Tuning a minibinder against a putative Bacillota nitroreductase

The starting design is a 71-residue minibinder that rests an extended loop and parts of two helices against a putative NAD(P)H nitroreductase from Bacillota.

Starting binder: QSEFAGEFFDEDEEYIGEDLASILEANEKDPNIKFDKEEKEILEKLARKYFHKIPGGEEKLKRFLEMLKRN

Target: MDNFYELASKRQSCRNYSDRPVEKEKLMQCIKSAAIAPSACNGQPWHYTLITESETVTKLVRHLQSAGANRFTTKTPAFAVITEKPTNAMASMGERLKDQDFSSMDIGISVAHFVLQAEALGLSTCIIGWFNENGIKELLNIKKSDRIRLVIAVGYKDDSDKLRPKKRKSLEDVLTVIE

The predicted pose of the binder on its target:
Amino acid sequence: MDNFYELASKRQSCRNYSDRPVEKEKLMQCIKSAAIAPSACNGQPWHYTLITESETVTKLVRHLQSAGANRFTTKTPAFAVITEKPTNAMASMGERLKDQDFSSMDIGISVAHFVLQAEALGLSTCIIGWFNENGIKELLNIKKSDRIRLVIAVGYKDDSDKLRPKKRKSLEDVLTVIE
Amino acid sequence: QSEFAGEFFDEDEEYIGEDLASILEANEKDPNIKFDKEEKEILEKLARKYFHKIPGGEEKLKRFLEMLKRN
């Protein structure tokens, strides 16, 4: 992979967006990359709701800023809302037998495809985990029994969003080699 | 029900602290904003870790913990 490490190193959570709109073609490419992610038993337990329409963006932002968080989303032009969908019976059985949440793992992989594809297209993103879930479900006509797992803010970064050092554990702390 | 805010992937720790300060400010203006037991536990852990990363963090931590206690 030619420059993948450079791409992954460059991608950072963006909290300062310009008001430049995002091209639909780029957003569709992000969705295509997310959709080909692997999943347990090919269950693909995700559904993406892409939001670019300005009135709906404004209403969504109110639910993202619940309790005072996520104030940066006021300027974000586009969002993807990720809903967990029921997976297939084989994957569900594996989760119960192994006490593993494969659907959450699957969604994590799919979202990683999305945000790295966005970075490759010159877009910036922030993954949001705190929001008024029920408010978003009502806004988007999502069933109450479904779960919204993550929201992705998508846009062009403002010039004020400078590159920051990534504070990560050393390789020794996350790696054991058995040779 | 809402999951966690302010804990974003690849975050600068100062931004996490600033989000927590925003949550504190919003709750002080509207004390009817409530958190459930799980949310309070997570917010307390975050506050203890990340307020030390921002200016005025010790005072903000004290206010945040008092806010959670009243909540």
């Amino acid at each position: 992979m030619d420059n993948f490490y450079e791409l992954a190193s460059k991608r950072q959570s963006c909290r300062n967006y310009s008001d430049r709109p995002v091209e639909k073609e780029k957003l569709m490419q992000c969705i295509k990359s997310a959709a080909i992610a692997p999943s347990a038993c090919n269950g693909q337990p995700w559904h993406y709701t892409l939001i670019t329409e300005s009135e709906t963006v404004t209403k969504l932002v109110r639910h993202l800023q619940s309790a005072g968080a996520n104030r940066f989303t006021t300027k974000t032009p586009a969002f993807a809302v990720i809903t967990e969908k029921p997976t297939n019976a084989m994957a569900s059985m594996g989760e119960r037998l192994k006490d593993q949440d494969f659907s959450s793992m699957d969604i994590g992989i799919s979202v990683a495809h999305f945000v790295l594809q966005a970075e490759a297209l010159g877009l910036s993103t922030c993954i949001i985990g705190w929001f008024n879930e029920n408010g978003i479900k009502e806004l988007l006509n999502i069933k109450k029994s479904d779960r919204i797992r993550l929201v992705i803010a998508v846009g062009y970064k403002d010039d004020s969003d400078k590159l920051r050092p990534k504070k990560r554990k050393s390789l020794e702390d996350v790696l054991t080699v058995i040779e | 029900q809402s999951e966690f805010a302010g804990e974003f992937f690849d975050e600068d720790e100062e931004y996490i602290g600033e989000d927590l300060a925003s949550i504190l400010e919003a709750n002080e203006k509207d004390p009817n904003i409530k958190f459930d037991k799980e949310e309070k536990e997570i917010l307390e852990k975050l506050a203890r870790k990340y307020f030390h990363k921002i200016p005025g963090g010790e005072e903000k931590l004290k206010r945040f913990l008092e806010m959670l206690k009243r909540n």

All structures and outcomes here are computed predictions, plausible but never checked by measurement.

The binder's Asp10, Glu11 and Asp19 face a basic patch that includes target Arg11, Arg15, Lys166 and Arg168. Binder Phe4, Ala5, Phe35 and Leu43 gather around target Trp130, while binder Phe9 lies against target Ile127 and Leu150. Each mutant is made from the best design so far, the current lead, and compared with it.

Binder Glu3 sits near the like-charged target Glu133, Asp10 forms salt bridges to target Arg11, Lys166 and Arg168, and Ser22 hydrogen-bonds to target Arg71. What does E3T/D10R/S22D do to binding?

Result: It is predicted to impair binding, and no reliable pose emerges. An arginine facing the basic patch may be repelled, though the three substitutions cannot be separated.

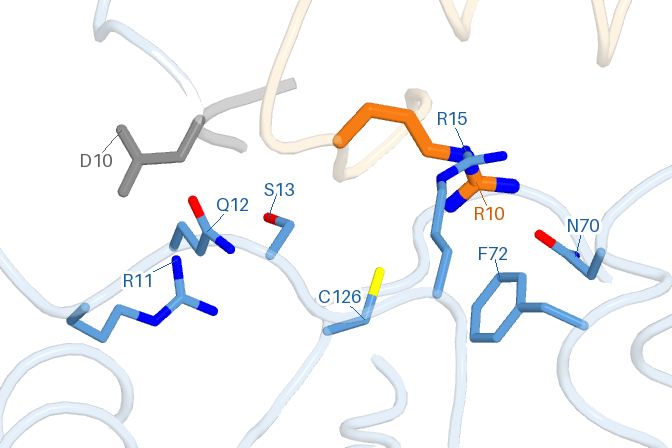
D10R laid onto the earlier pose near target Arg11, Ser13 and Arg15, with the old side chain gray, the new one orange and target residues blue. Throughout, dashed lines are the polar contacts of just the one model drawn; the description keeps to bonds found in a majority of the models.

Binder Phe4 and Leu43 touch target Trp130, Asp12 leans on target Arg164, and Glu25 pairs with target Arg71. What happens to binding in the F4Q/D12A/E25N/L43H mutant?

Result: It likely goes down, and the binder's placement is uncertain. More polar side chains around the target tryptophan are one possible cause, and the removed acids another.

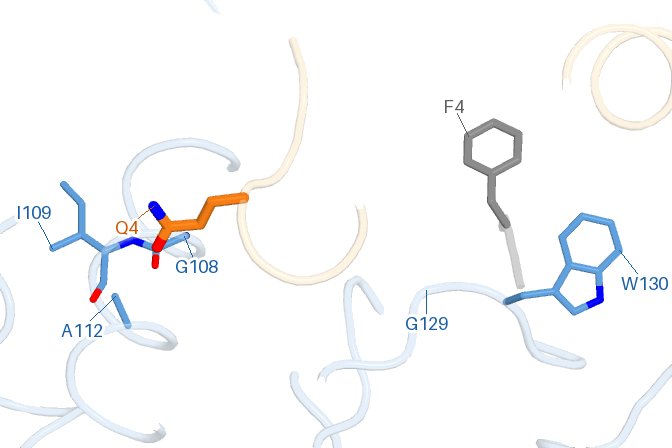
F4Q laid onto the earlier pose near target Gly129 and Trp130.

Tyr15, in the binder's first helix, rests against target Arg15 and Arg164. Can Y15R be regarded as beneficial?

Result: No, it is predicted to be inconsequential. The new arginine forms a salt bridge to target Asp161 but lies close to those target arginines, so attraction and repulsion may cancel.

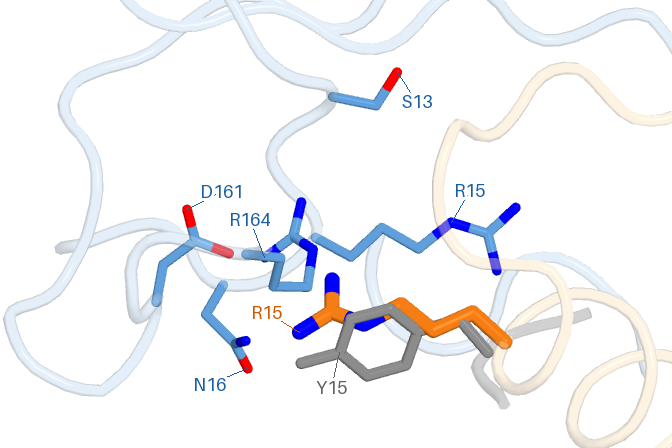
Y15R beside target Arg15, Asp161 and Arg164.

Phe4, in the binder's loop, lies on target Trp130. Does the F4M mutant bind less well than the current lead?

Result: No, it is expected to bind about as well. Methionine keeps the contact, suggesting that a nonpolar side chain serves here without a ring.

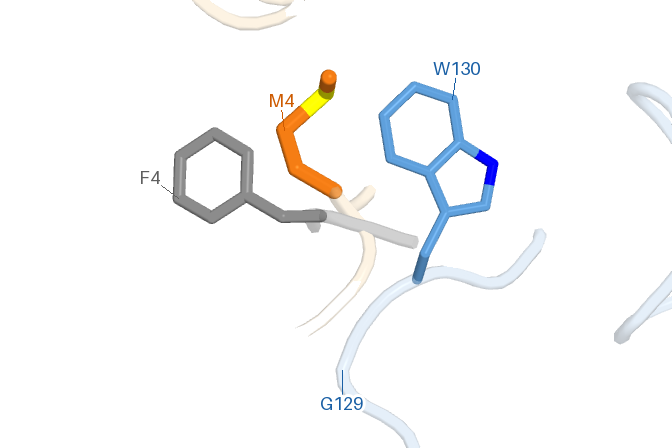
F4M beside target Gly129 and Trp130.

Binder Glu3 is near target Glu133, Ile23 touches target Ala69, and Asp19 and Glu25 pair with target Arg15 and Arg71 respectively. What does E3P/D19N/I23Y/E25Q do to binding?

Result: It impairs predicted binding, leaving no dependable pose. Lost salt bridges or the bulkier tyrosine could be responsible. The starting design remains the current lead.

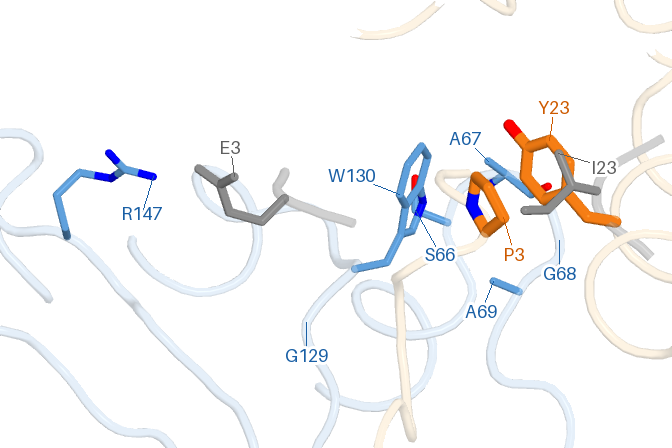
E3P and I23Y laid onto the earlier pose, with target Ala67, Ala69, Trp130 and Arg147.

In the binder's loop, Ala5 touches target Trp130 and Phe8 only grazes target Arg15. What happens to binding in the A5Y/F8Y mutant?

Result: It likely goes up, and this becomes the current lead. Tyr5 lies against target Arg147, while Tyr8 brushes target Ala69 and Trp130. Binder Glu3 gains a hydrogen bond to target Asn134, and binder Glu13 a salt bridge to target Lys167, so the loop may settle differently. Neither substitution can claim the gain alone.

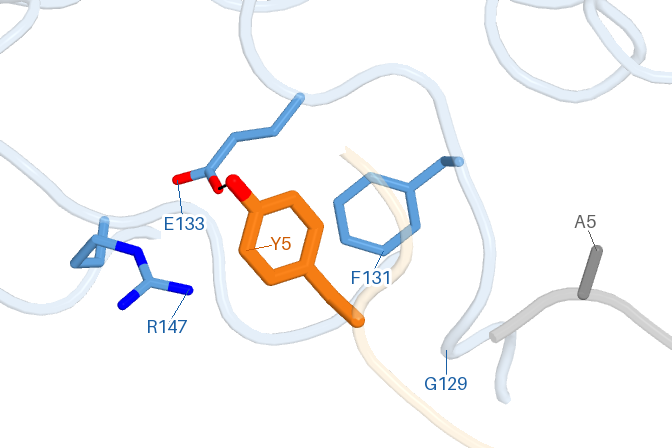
A5Y near target Phe131, Glu133 and Arg147, with the old binder laid onto the new pose.

Glu7, in the same binder loop, hardly reaches target Gly129. Can E7A be regarded as beneficial?

Result: Yes, it is predicted to help, and it is kept. Ala7 nestles against target Gly129, and binder Glu11 gains a salt bridge to target Arg164, although binder Asp12 and Glu13 lose theirs. A small side chain probably lets the loop approach more closely.

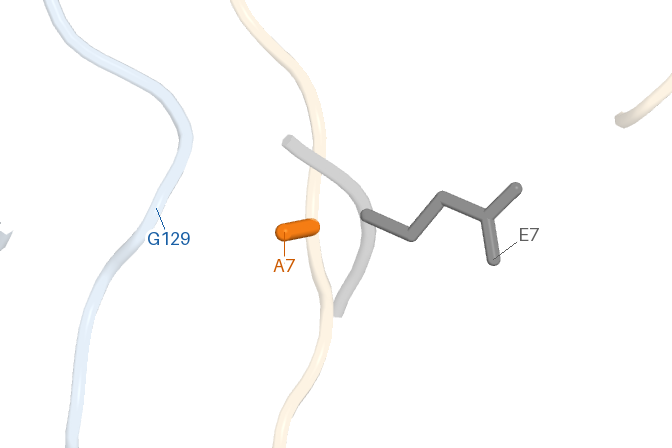
E7A beside target Gly129.

Binder Asp10 now pairs with target Arg15 and Arg164, and its backbone hydrogen-bonds to target Arg168. Does the D10K mutant bind less well than the current lead?

Result: Yes, far less well in the prediction, with no trustworthy pose. Lysine is probably repelled by the surrounding arginines, which also fits the mutant containing D10R.

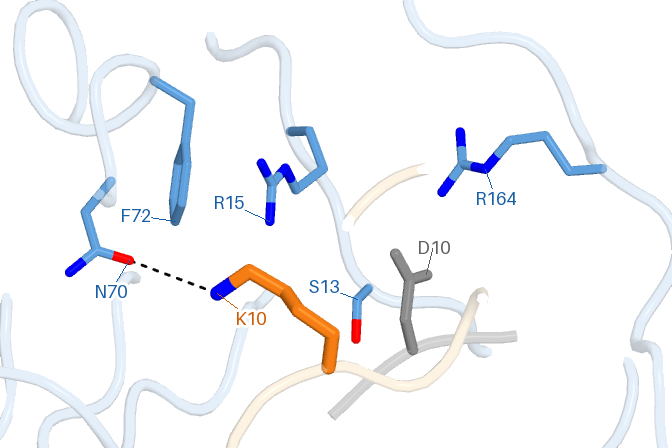
D10K near target Ser13, Arg15 and Arg164.

Binder Asp10 holds those same contacts, Tyr5 now only skims target Gly129, Trp130 and Phe131, Tyr15 rests on target Arg15, and Phe35 touches target Ala67. What does Y5R/D10A/Y15R/F35A do to binding?

Result: It enhances predicted binding, and all four substitutions carry forward. Ala10 makes little contact, Ala35 still meets target Ala67, and both new arginines sit near target arginines. Binder Asp12 and Glu18 gain salt bridges to target Arg164, while binder Glu11 loses those to target Arg164 and Lys166. These contacts do not clearly explain the gain, but an acid at position 10 appears dispensable here.

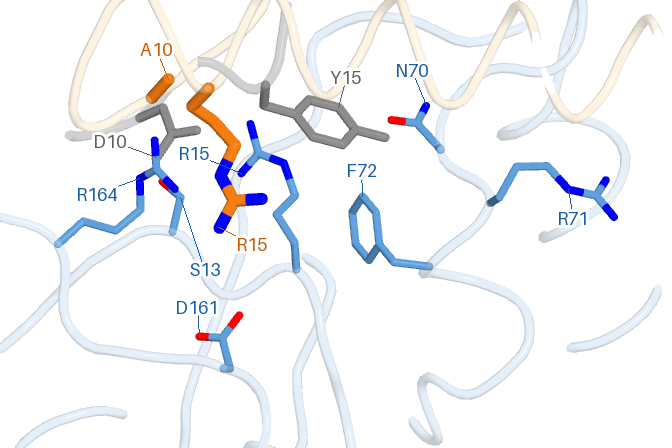
Y15R and D10A near target Arg15, Asp161 and Arg164.

Binder Tyr8 makes only glancing contact with target Ala69 and Trp130. What happens to binding in the Y8F mutant?

Result: It likely goes up, and the restored phenylalanine is kept. It now packs against both target residues, perhaps because a ring without a hydroxyl suits this nonpolar spot. Binder Glu11 also gains a hydrogen bond to target Ser13.

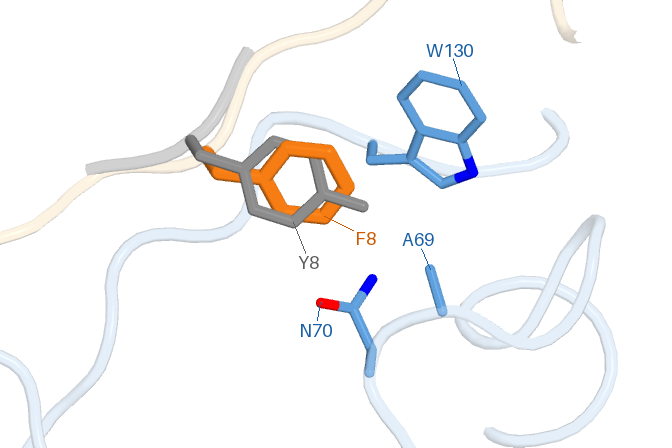
Y8F beside target Ala69, Asn70 and Trp130.

Binder Glu11 forms a salt bridge to target Arg11 and hydrogen-bonds to target Ser13, while its backbone bonds to target Lys167 and Arg168. Can E11R be regarded as beneficial?

Result: No, it is predicted to be strongly detrimental. The arginine merely grazes target Ser13, and binder Phe8 and Phe9 lose contacts too. Reversing the charge probably dismantles a network that holds the loop in place.

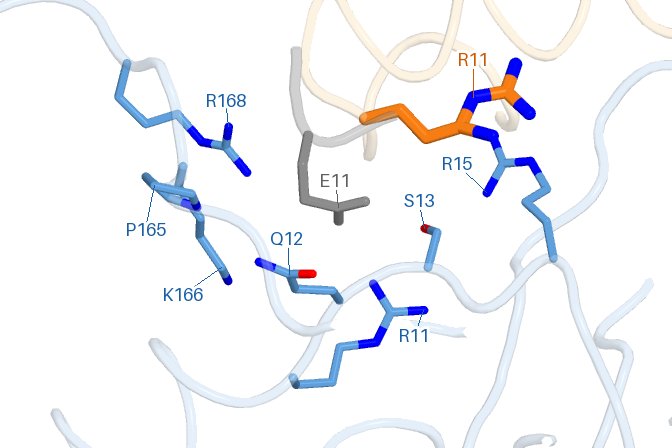
E11R among target Arg11, Ser13, Lys166 and Arg168.

Binder Asp12 pairs with target Arg164 and touches target Lys167, while binder Arg15 lies against target Arg15 and Arg164. Does the D12N/R15S mutant bind less well than the current lead?

Result: No, it is expected to bind about as well, and the lead stands. Asn12 hydrogen-bonds to the backbone of target Pro165, and Ser15 scarcely meets target Arg164. Reduced repulsion may offset the salt bridges lost by binder Asp12 and Glu18.

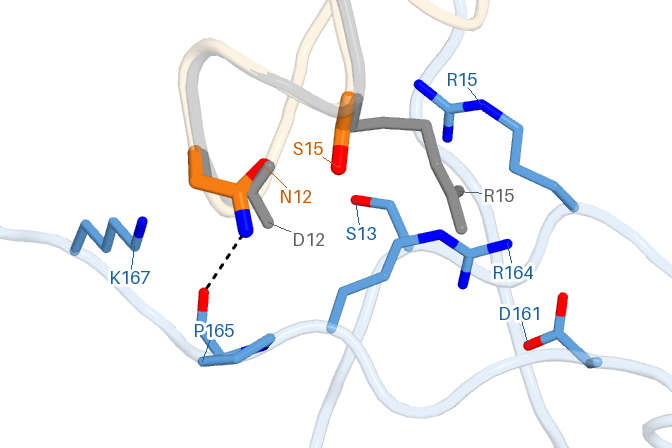
D12N and R15S near target Arg164, Pro165 and Lys167.

Glu39, in the binder's second helix, hydrogen-bonds to target Ser66 and lies against target Trp130. What does E39L do to binding?

Result: It is predicted to impair binding. Leucine still touches the tryptophan but cannot make the hydrogen bond, which likely accounts for the loss.

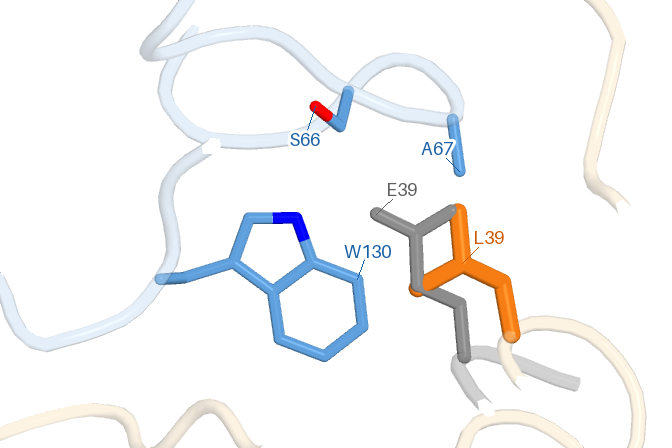
E39L beside target Ser66, Ala67 and Trp130.

Ile42, on the same binder helix, also contacts target Trp130. What happens to binding in the I42L mutant?

Result: It likely stays put, and isoleucine remains. Leucine makes the same contact, so the site seems to accept either shape.

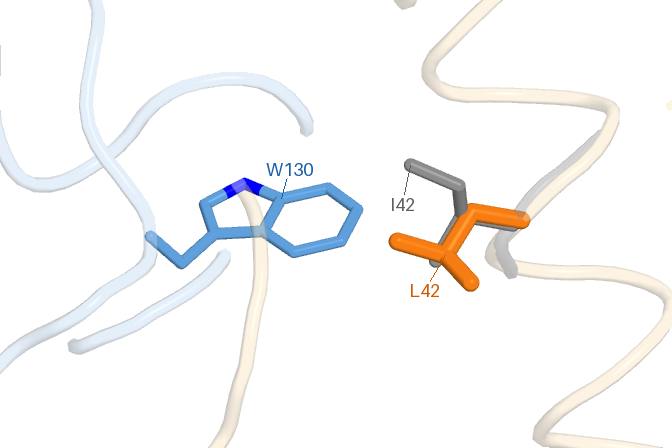
I42L beside target Trp130.

Binder Glu11 still engages target Arg11, Ser13 and the stretch from Lys166 to Arg168. Can E11L be regarded as beneficial?

Result: No, predicted binding falls sharply. The binder shifts, and the leucine ends up against target Ile127. Since a neutral replacement suffers as well as a positive one, the glutamate's own polar contacts probably matter.

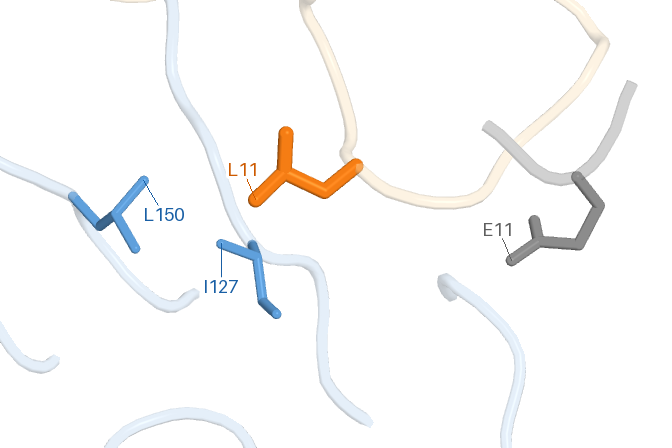
E11L near target Ile127 and Leu150, with the old binder laid onto the new pose.

Binder Ala7 bonds backbone to backbone with target Gly129. Binder Phe9 lies on target Ile127 and Leu150, its backbone bonded to target Arg15, while Lys53 in the binder's second helix has no lasting target contact. Does the A7S/F9Y/K53F mutant bind less well than the current lead?

Result: No, it is predicted to bind better and becomes the lead. Ser7 and Tyr9 keep the earlier contacts, Phe53 finds no steady partner on the target, and binder Glu11 now packs against target Arg168. The contacts leave the gain largely unexplained, and no single substitution can be credited.

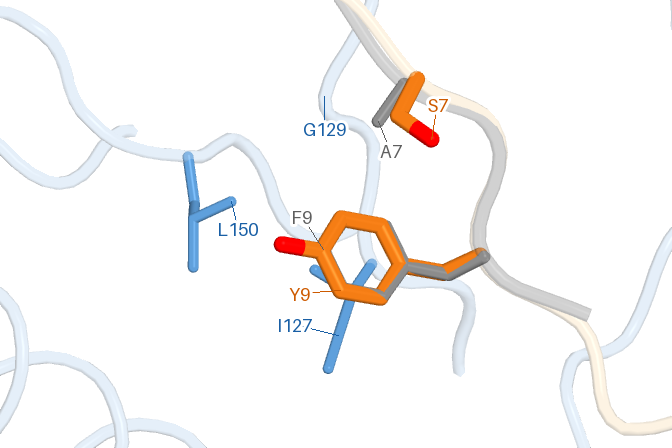
F9Y and A7S beside target Ile127, Gly129 and Leu150.

That mutant is the best design overall. It differs from the start by A5R/E7S/F9Y/D10A/Y15R/F35A/K53F and is predicted to bind far better, with a confidently modelled interface.

Final binder: QSEFRGSFYAEDEERIGEDLASILEANEKDPNIKADKEEKEILEKLARKYFHFIPGGEEKLKRFLEMLKRN

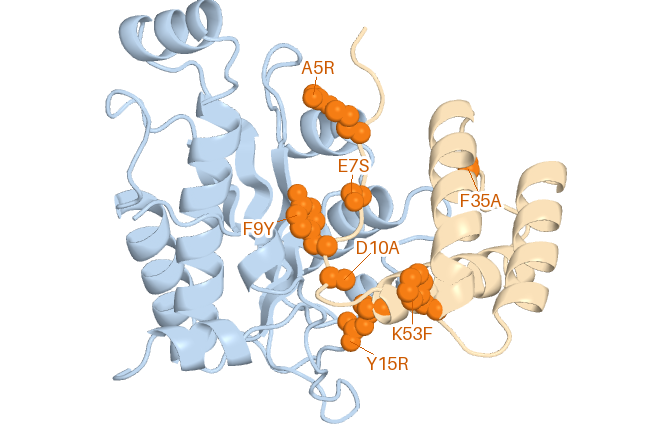
The whole final complex, with the target pale blue, the binder pale orange and side chains that differ from the start as orange spheres.

The predictions favor a binder that holds Glu11 against target Arg11 and Ser13, with binder Asp12, Glu18 and Asp19 pairing with nearby target arginines. Along the binder's loop, they favor a small residue at position 7 beside target Gly129, phenylalanine at 8 against target Ala69 and Trp130, and an aromatic ring at 9 over target Ile127 and Leu150. Nonpolar side chains at binder positions 4, 42 and 43 cover target Trp130, joined by Glu39 with its hydrogen bond to target Ser66. Binder position 15 appears tolerant. The changes to avoid, by these predictions, are a positive charge at position 10, loss of the glutamate at 11 or 39, and possibly polar replacements for the nonpolar residues around the target's tryptophan.